The target is a thioredoxin from Ignavibacteria: MKFLLLLIMLFPWFLFSQAKNKIIEDQNSEPMLIGYCTREAFRDSVFASWFNPEYESYEPDSSAIEMLKERLSDARFAKQVEIIIVMGSWCDDSRMHVPHLYKILDLINYPTNEITLIAVNEDKKTEGDEIKDLAIELVPTIIFYLPALPAGRDDSELGRIVEMPGKSLEEDMFLVISR

The starting design is a 65-residue minibinder: NEEWERFRREMMRYLEVMERIAFELIEAAGSEEEREEIEEEWFEFLRRFRRQMRYFRSEFSRRNQ

Co-folded model of the target and the binder:
């Protein structure tokens, strides 16, 4: 902590998040999220109304949770793994699987405040280039990356879960991060 | 686009310096516990840096539209 904190203090401005949790109207004039978001967005009553029930009711397979914890017991690996969630707050599949994903991540102690969360409109677009290089066709899409080192090299995609899990969400996650 | 690429290159130079310093601190660590702590801080910083770079890319894109 203290060593890197000193170095970060030399250039601290880039550590401030710019996710705006912007809300616009969808095609039915209902509120929807657009662009970069944080988990805080789901505390708004409009989104909490579907997020909270799905989060509370989901009971992930305990065996898969233990396997995920074991894979992430290496703090170096766990701190390197990046997760990008692309979802539509209008989308029934996103409304189900995104809260389930957060439940799983909480159970395995993944720092969910460091996830990149991107909300798209019904055409699966944003107002900028948030998803430009992600090849998003369906929502939700959950992408797992290992950052590439040395610096300046692009990260390597471990895999992704598109729309619906093949088995369970937690089992598919384990398969992705075990490769 | 050219403004973004210049900015991105400058930020990558900064990251390379930080990476070199972090690895030197890791090699100089006096205990396994200290080494692991520095490694965890470095990877946490790297994750946040990469996320922030995504935000900056989006901002540059918006300004050029």
């Amino acid at each position: 902590m203290k060593f890197l904190l000193l170095l970060i203090m030399l250039f601290p401005w880039f550590l401030f998040s710019q996710a705006k949790n912007k809300i616009i109207e969808d095609q039915n004039s209902e509120p929807m999220l657009i662009g970069y978001c944080t988990r805080e967005a789901f505390r708004d009553s409009v989104f909490a109304s579907w997020f909270n029930p799905e989060y509370e009711s989901y009971e992930p397979d305990s065996s898969a949770i233990e396997m995920l914890k074991e894979r992430l017991s290496d703090a170096r690996f766990a701190k390197q793994v990046e997760i990008i969630i692309v979802m539509g707050s209008w989308c029934d599949d996103s409304r189900m699987h995104v809260p389930h994903l957060y439940k799983i991540l909480d159970l395995i102690n993944y720092p969910t405040n460091e996830i990149t969360l991107i909300a798209v409109n019904e055409d699966k677009k944003t107002e900028g280039d948030e998803i430009k290089d992600l090849a998003i066709e369906l929502v939700p899409t959950i992408i797992f990356y290992l950052p590439a080192l040395p610096a300046g090299r692009d990260d390597s995609e471990l895999g992704r879960i598109v729309e619906m899990p093949g088995k369970s969400l937690e089992e598919d996650m384990f398969l992705v991060i075990s490769r | 686009n050219e403004e973004w690429e210049r900015f991105r290159r400058e930020m990558m130079r900064y990251l390379e310096v930080m990476e070199r310093i972090a690895f030197e601190l890791i090699e100089a660590a006096g205990s396994e516990e200290e080494r692991e702590e520095i490694e965890e801080e470095w990877f946490e910083f790297l994750r946040r840096f990469r996320r922030q770079m995504r935000y900056f890319r989006s901002e540059f894109s918006r300004r050029n539209q």

The binder's two helices meet a varied site. Both touch the target's hydrophobic N-terminal segment, which includes F3, L7 and F11. Helix 2 also crosses a charged patch of the target (R76, K79, E82, E114), passes its P147 loop and reaches its Y36 and D129. Every structure here, like every gain, loss or tie, is a computational estimate rather than a measurement.

Problem: In binder helix 2, E40 grazes target K79 and S58 rests on target Y36. What does E40I/S58A do?

Solution: Computed binding goes up, and this becomes the parent sequence, on which further mutations are made. I40 lies against target A75 and K79, while A58 meets target E130. Isoleucine may suit the nonpolar stem of the lysine, but neither mutation is tested alone.

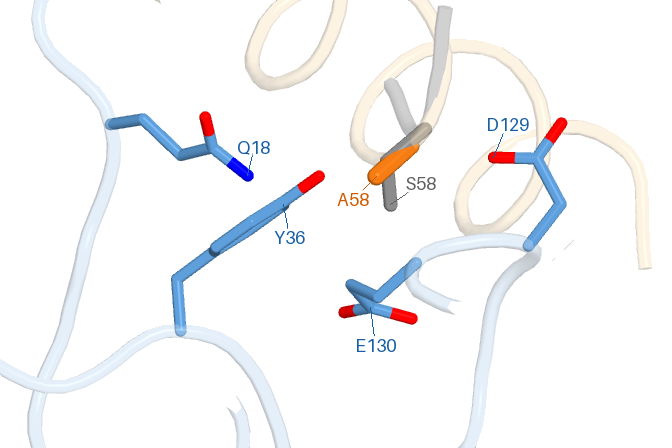
S58A near target Q18, Y36, D129 and E130, with the old side chain gray, the new one orange and target residues blue. Dashes in these pictures mark polar contacts in a single prediction; the description keeps to bonds found in a majority of the models.

Problem: Binder R51, in helix 2, forms a salt bridge with target E114 and hydrogen-bonds to its backbone. How does R51Q fare?

Solution: It outperforms the parent sequence in silico and is kept. Q51 loses the salt bridge but retains the backbone bond, adds a hydrogen bond to target T116 and touches target E82. A neutral amide seems able to serve this spot without a charge.

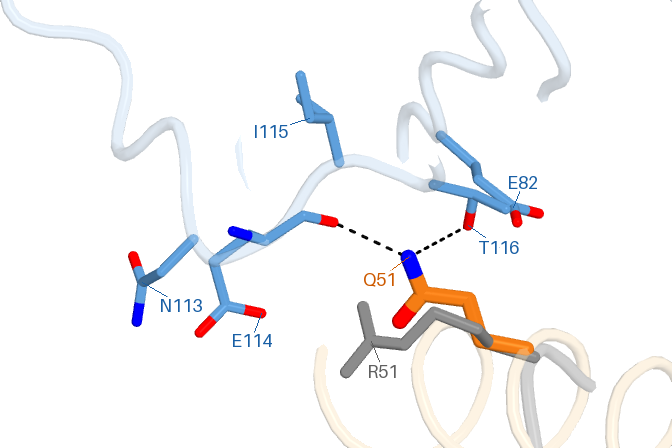
R51Q with target E82, E114, I115 and T116.

Problem: Binder M18, in helix 1, touches target L7, and F43, in helix 2, lies against target R76 and Q80. What follows from M18Q/F43R?

Solution: The design is less likely to bind, by the model, and is dropped. The binder shifts, Q18 has no lasting partner, and R43 hydrogen-bonds to target Q80 and the P147 backbone. Either loss of a hydrophobic side chain could be responsible.

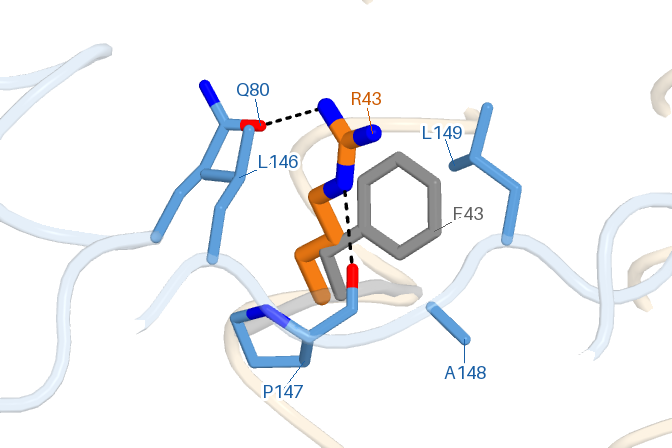
F43R near target Q80, P147 and L149, with the old binder overlaid on the new pose.

Problem: What if F43R comes alone, replacing the ring that sits on target R76 and Q80?

Solution: Computed binding falls sharply, so F43 stays. R43 again bonds to target Q80 and P147, but the salt bridges from binder E39 and E44 to target R76 and K79 disappear. The ring probably seats this stretch of helix against a basic surface that suits arginine poorly.

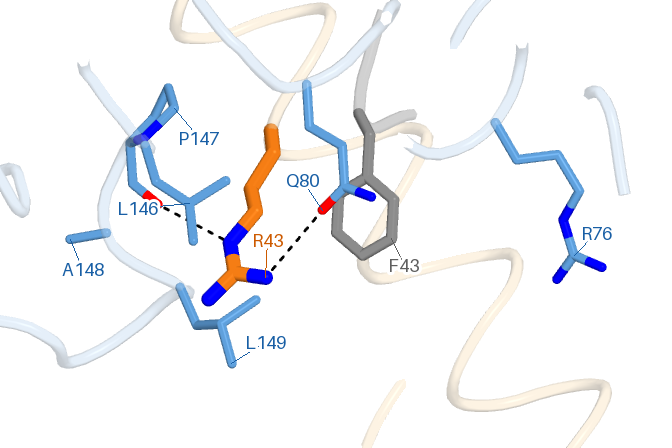
F43R with target R76, Q80, P147 and L149.

Problem: Binder R48, in helix 2, pairs with target E114, while F43 contacts target R76 and Q80. How does F43R/R48K compare?

Solution: It underperforms by a wide margin in silico and is discarded. R43 behaves as before, and K48 only brushes target W13 and E114. F43R alone is probably enough to explain the loss.

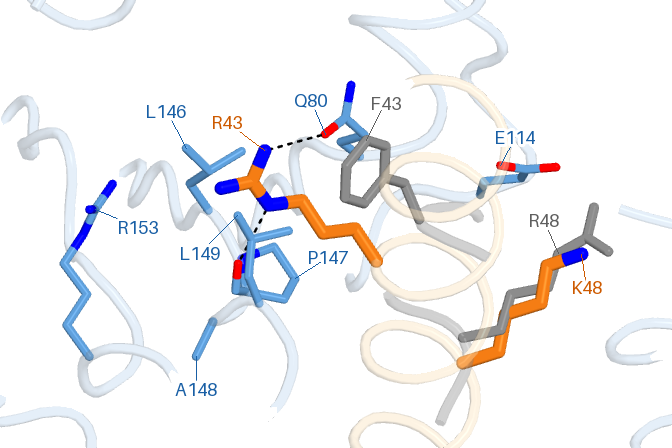
F43R/R48K with target Q80, E114, P147 and L149.

Problem: In helix 2, binder R47 bonds to the target's K79 backbone and pairs with its E114, while F56 touches target W13 and F16. What does R47K/F56A bring?

Solution: The model rates it more likely to bind, and both mutations carry forward. K47 keeps the salt bridge and hydrogen-bonds to target Y110 and the backbones of A78, K79 and V81. A56 makes little contact, but binder F7 and M11 now reach target L15, and M11 also meets F16. Lysine may fit the backbone carbonyls, and alanine may make room for the target's loop; the round cannot separate these effects.

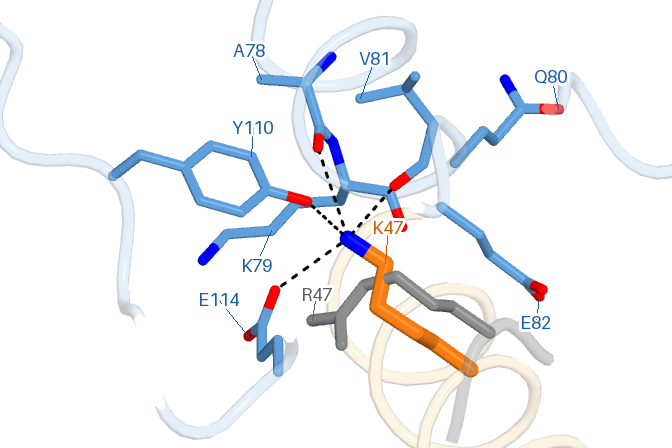
R47K among target A78, K79, V81, Y110 and E114.

Problem: Binder K47 holds that network, and Q51 now bonds to the backbone of target I115. What happens when K47R/Q51R restores both arginines?

Solution: Computed binding is about level, and the parent sequence stands. R47 keeps most of the network, and R51 regains its salt bridge with target E114. The contacts do not explain why glutamine's earlier advantage is not seen here; it may depend on the surrounding sequence.

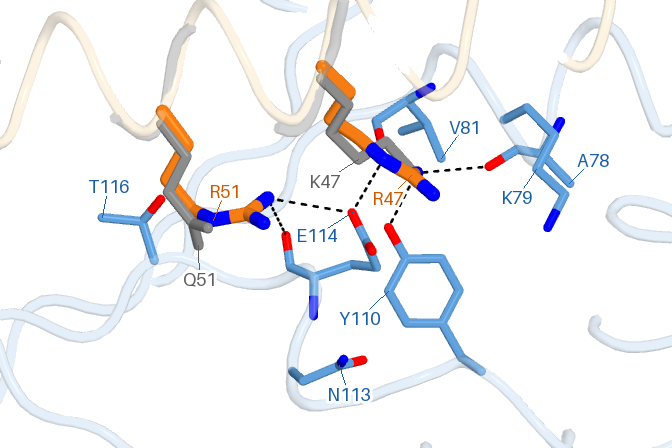
K47R/Q51R with target A78, V81, Y110 and E114.

Problem: Binder L25, in helix 1, touches target F3 and L4, while A56 skims target F16 and Q18. What is the effect of L25W/A56W?

Solution: Computed binding goes down, and neither is kept. W25 meets target M1 and F3, and W56 meets target F11 and F16, but binder F7 and M11 lose their hold on the target's L15–F16 stretch. The bulky rings may displace existing packing.

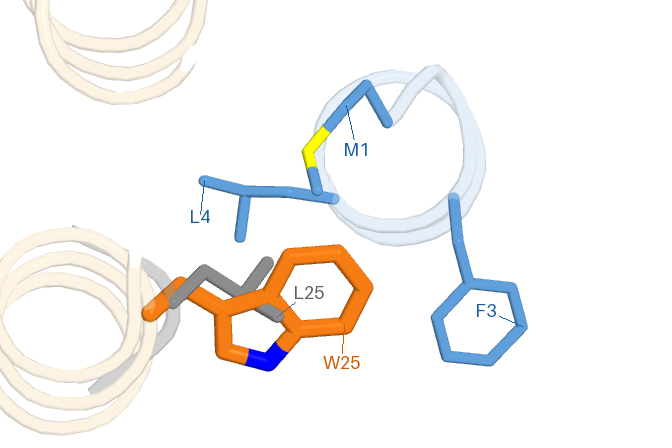
L25W beside target M1, F3 and L4.

Problem: In helix 2, binder E39 forms a salt bridge with target R76, and R62 forms one with target E130. How does E39D/R62Q do?

Solution: The pair underperforms in silico and is set aside. D39 keeps its bridge, whereas Q62 hardly reaches target G128 and E130. Binder F7 and M11 again lose contacts. The cost could lie in aspartate's shorter reach or in giving up the bridge at 62 with little in return.

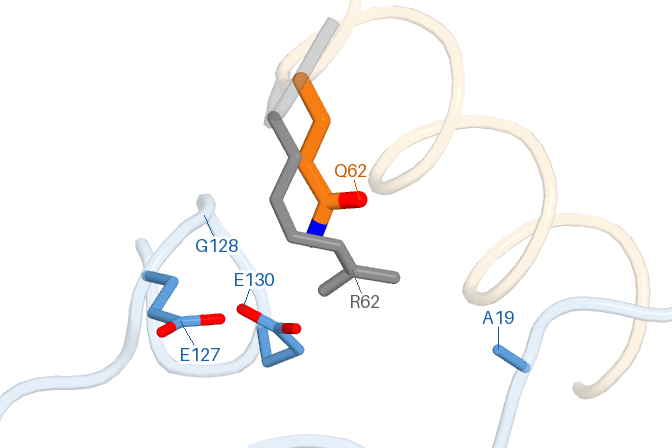
R62Q near target E127, G128 and E130.

Problem: In helix 2, binder F45 nestles among target I8, F11 and W13, while R50 touches target P147 and pairs with E82 and D155. What comes of F45W/R50H?

Solution: By the model, binding is less likely, so the parent sequence remains. W45 retains only target W13. H50 stays on target P147 and bonds to the A148 backbone, but both salt bridges go. A poorer ring fit and the loss of positive charge are both plausible causes.

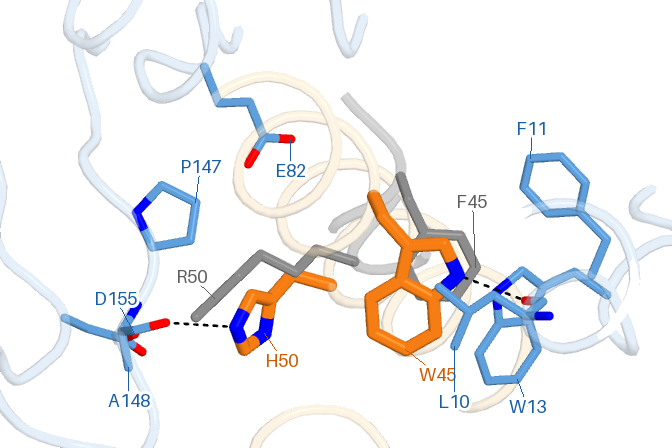
F45W/R50H with target F11, W13, E82, P147 and D155.

Problem: Binder R48 now leans on target W13, and M53, also in helix 2, on target F16. Where does R48F/M53W lead?

Solution: The result is roughly a tie in silico, and it is not adopted. F48 touches target I8 as well as W13, while W53 finds no stable contact. A gain and a loss may cancel, or neither position may matter much.

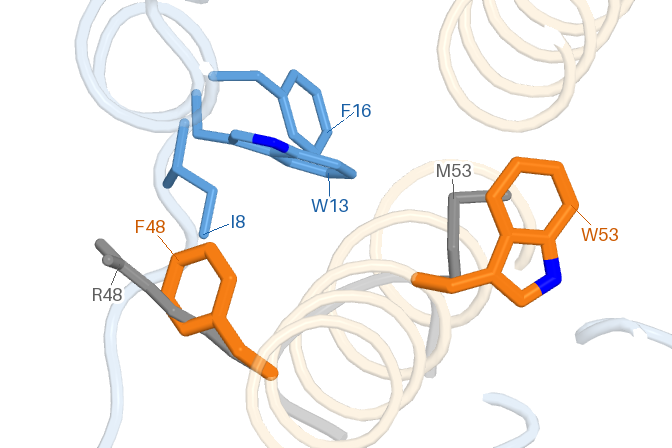
R48F/M53W with target I8, W13 and F16.

Problem: Binder E39 pairs with target R76, and I40 sits on target A75 and K79. What does E39P/I40V do?

Solution: Computed binding drops steeply, and the pair is rejected. The binder shifts, P39 loses the salt bridge, and V40 touches target R76 and K79. Proline lacks the backbone hydrogen that a helix uses for bonding, making it the likelier cause, though it is not isolated.

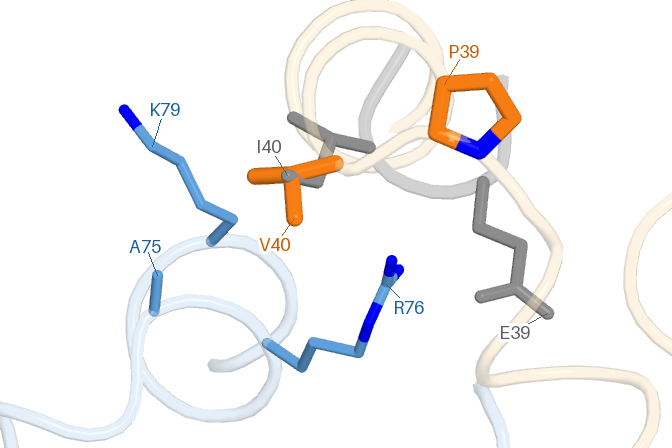
E39P/I40V near target A75, R76 and K79.

Problem: With binder R48 resting on target W13, what does R48K do by itself?

Solution: The design is about as likely to bind, by the model, and R48 stays. K48 also lies against target W13, suggesting that either long side chain can cover the ring.

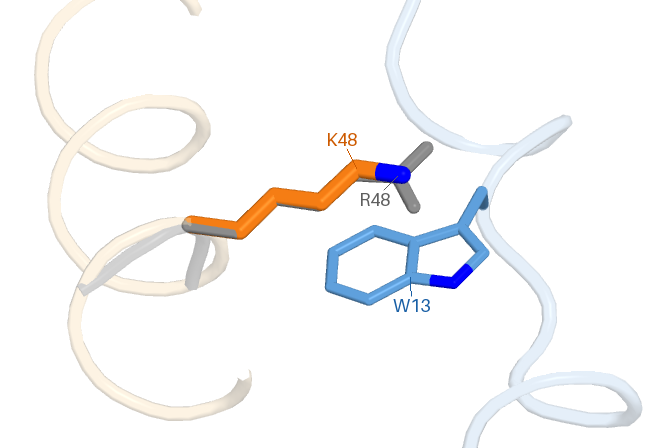
R48K beside target W13.

Problem: In helix 2, binder I38 scarcely reaches target L4, and R62 pairs with target E130. How does I38M/R62L fare?

Solution: It outperforms the parent sequence in silico and replaces it. M38 fits against target F3 and L4, while L62 trades the salt bridge for packing on target E127 and G128. Flexible methionine may reach the hydrophobic segment more easily, and leucine makes contact that glutamine barely did, but their shares are unknown.

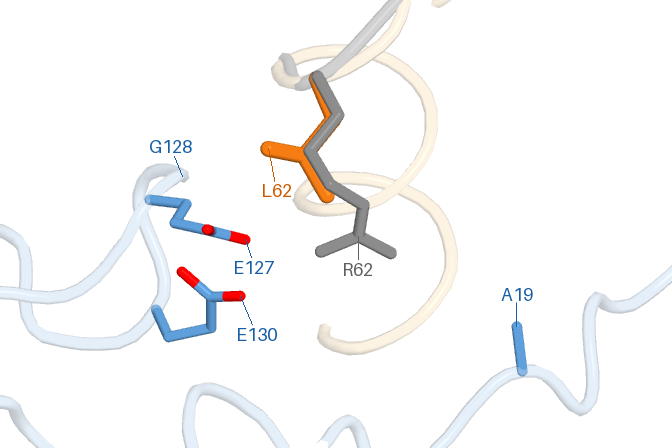
R62L near target E127, G128 and E130.

Problem: In helix 2, binder Y55 lies on target K20 and Y36, and A58 on target Y36 and E130. What results from Y55V/A58N?

Solution: Computed binding declines, and the parent sequence is retained. V55 touches only target Q18. N58 keeps alanine's contacts and adds hydrogen bonds to target E130 and the D129 backbone. Losing the tyrosine's broad surface may outweigh those bonds, although either mutation could be at fault.

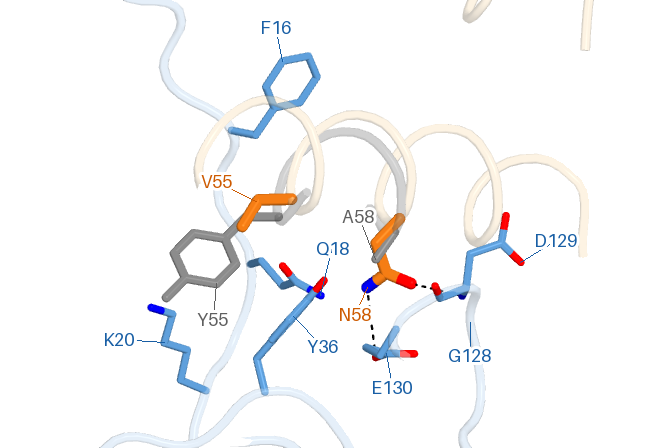
Y55V/A58N with target Q18, K20, Y36, D129 and E130.

The best design overall carries I38M/E40I/R47K/Q51 in place of R51, together with F56A/S58A/R62L. Its interface is predicted with confidence, and its computed binding is far above that of the start: NEEWERFRREMMRYLEVMERIAFELIEAAGSEEEREEMEIEWFEFLKRFRQQMRYARAEFSLRNQ

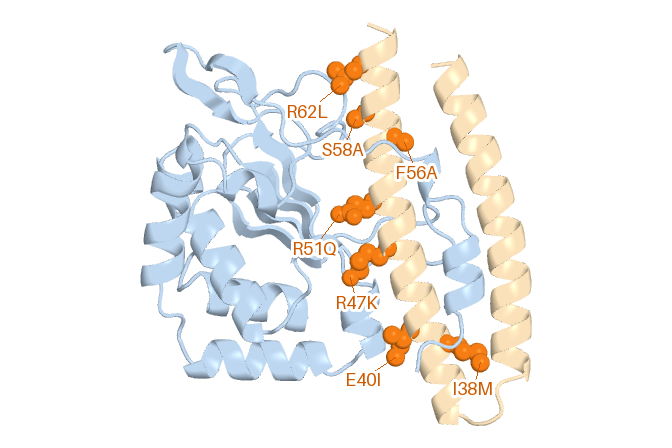
The final complex, with the target pale blue, the binder pale orange and side chains that differ from the start as orange spheres.

The predictions favor a binder that covers the target's N-terminal segment with hydrophobic side chains, here F7, M11, M18, L25, M38 and F45. Against target A75 to Q80, they favor nonpolar I40 and, most clearly, phenylalanine at 43, flanked by acidic E39 and E44. Around target E82 and E114, the favored designs have positive side chains at 47 and 50 and a hydrogen-bonding one, such as glutamine, at 51. Farther along the binder they keep aromatic Y55, small residues at 56 and 58, and leucine at 62, while position 48 appears tolerant. Most of these preferences rest on paired mutations or modelled contacts alone.

The predictions argue against arginine at binder position 43 and, less directly, against proline at 39, tryptophan at 25, 45 or 56, and trading established packing or salt bridges for new hydrogen bonds.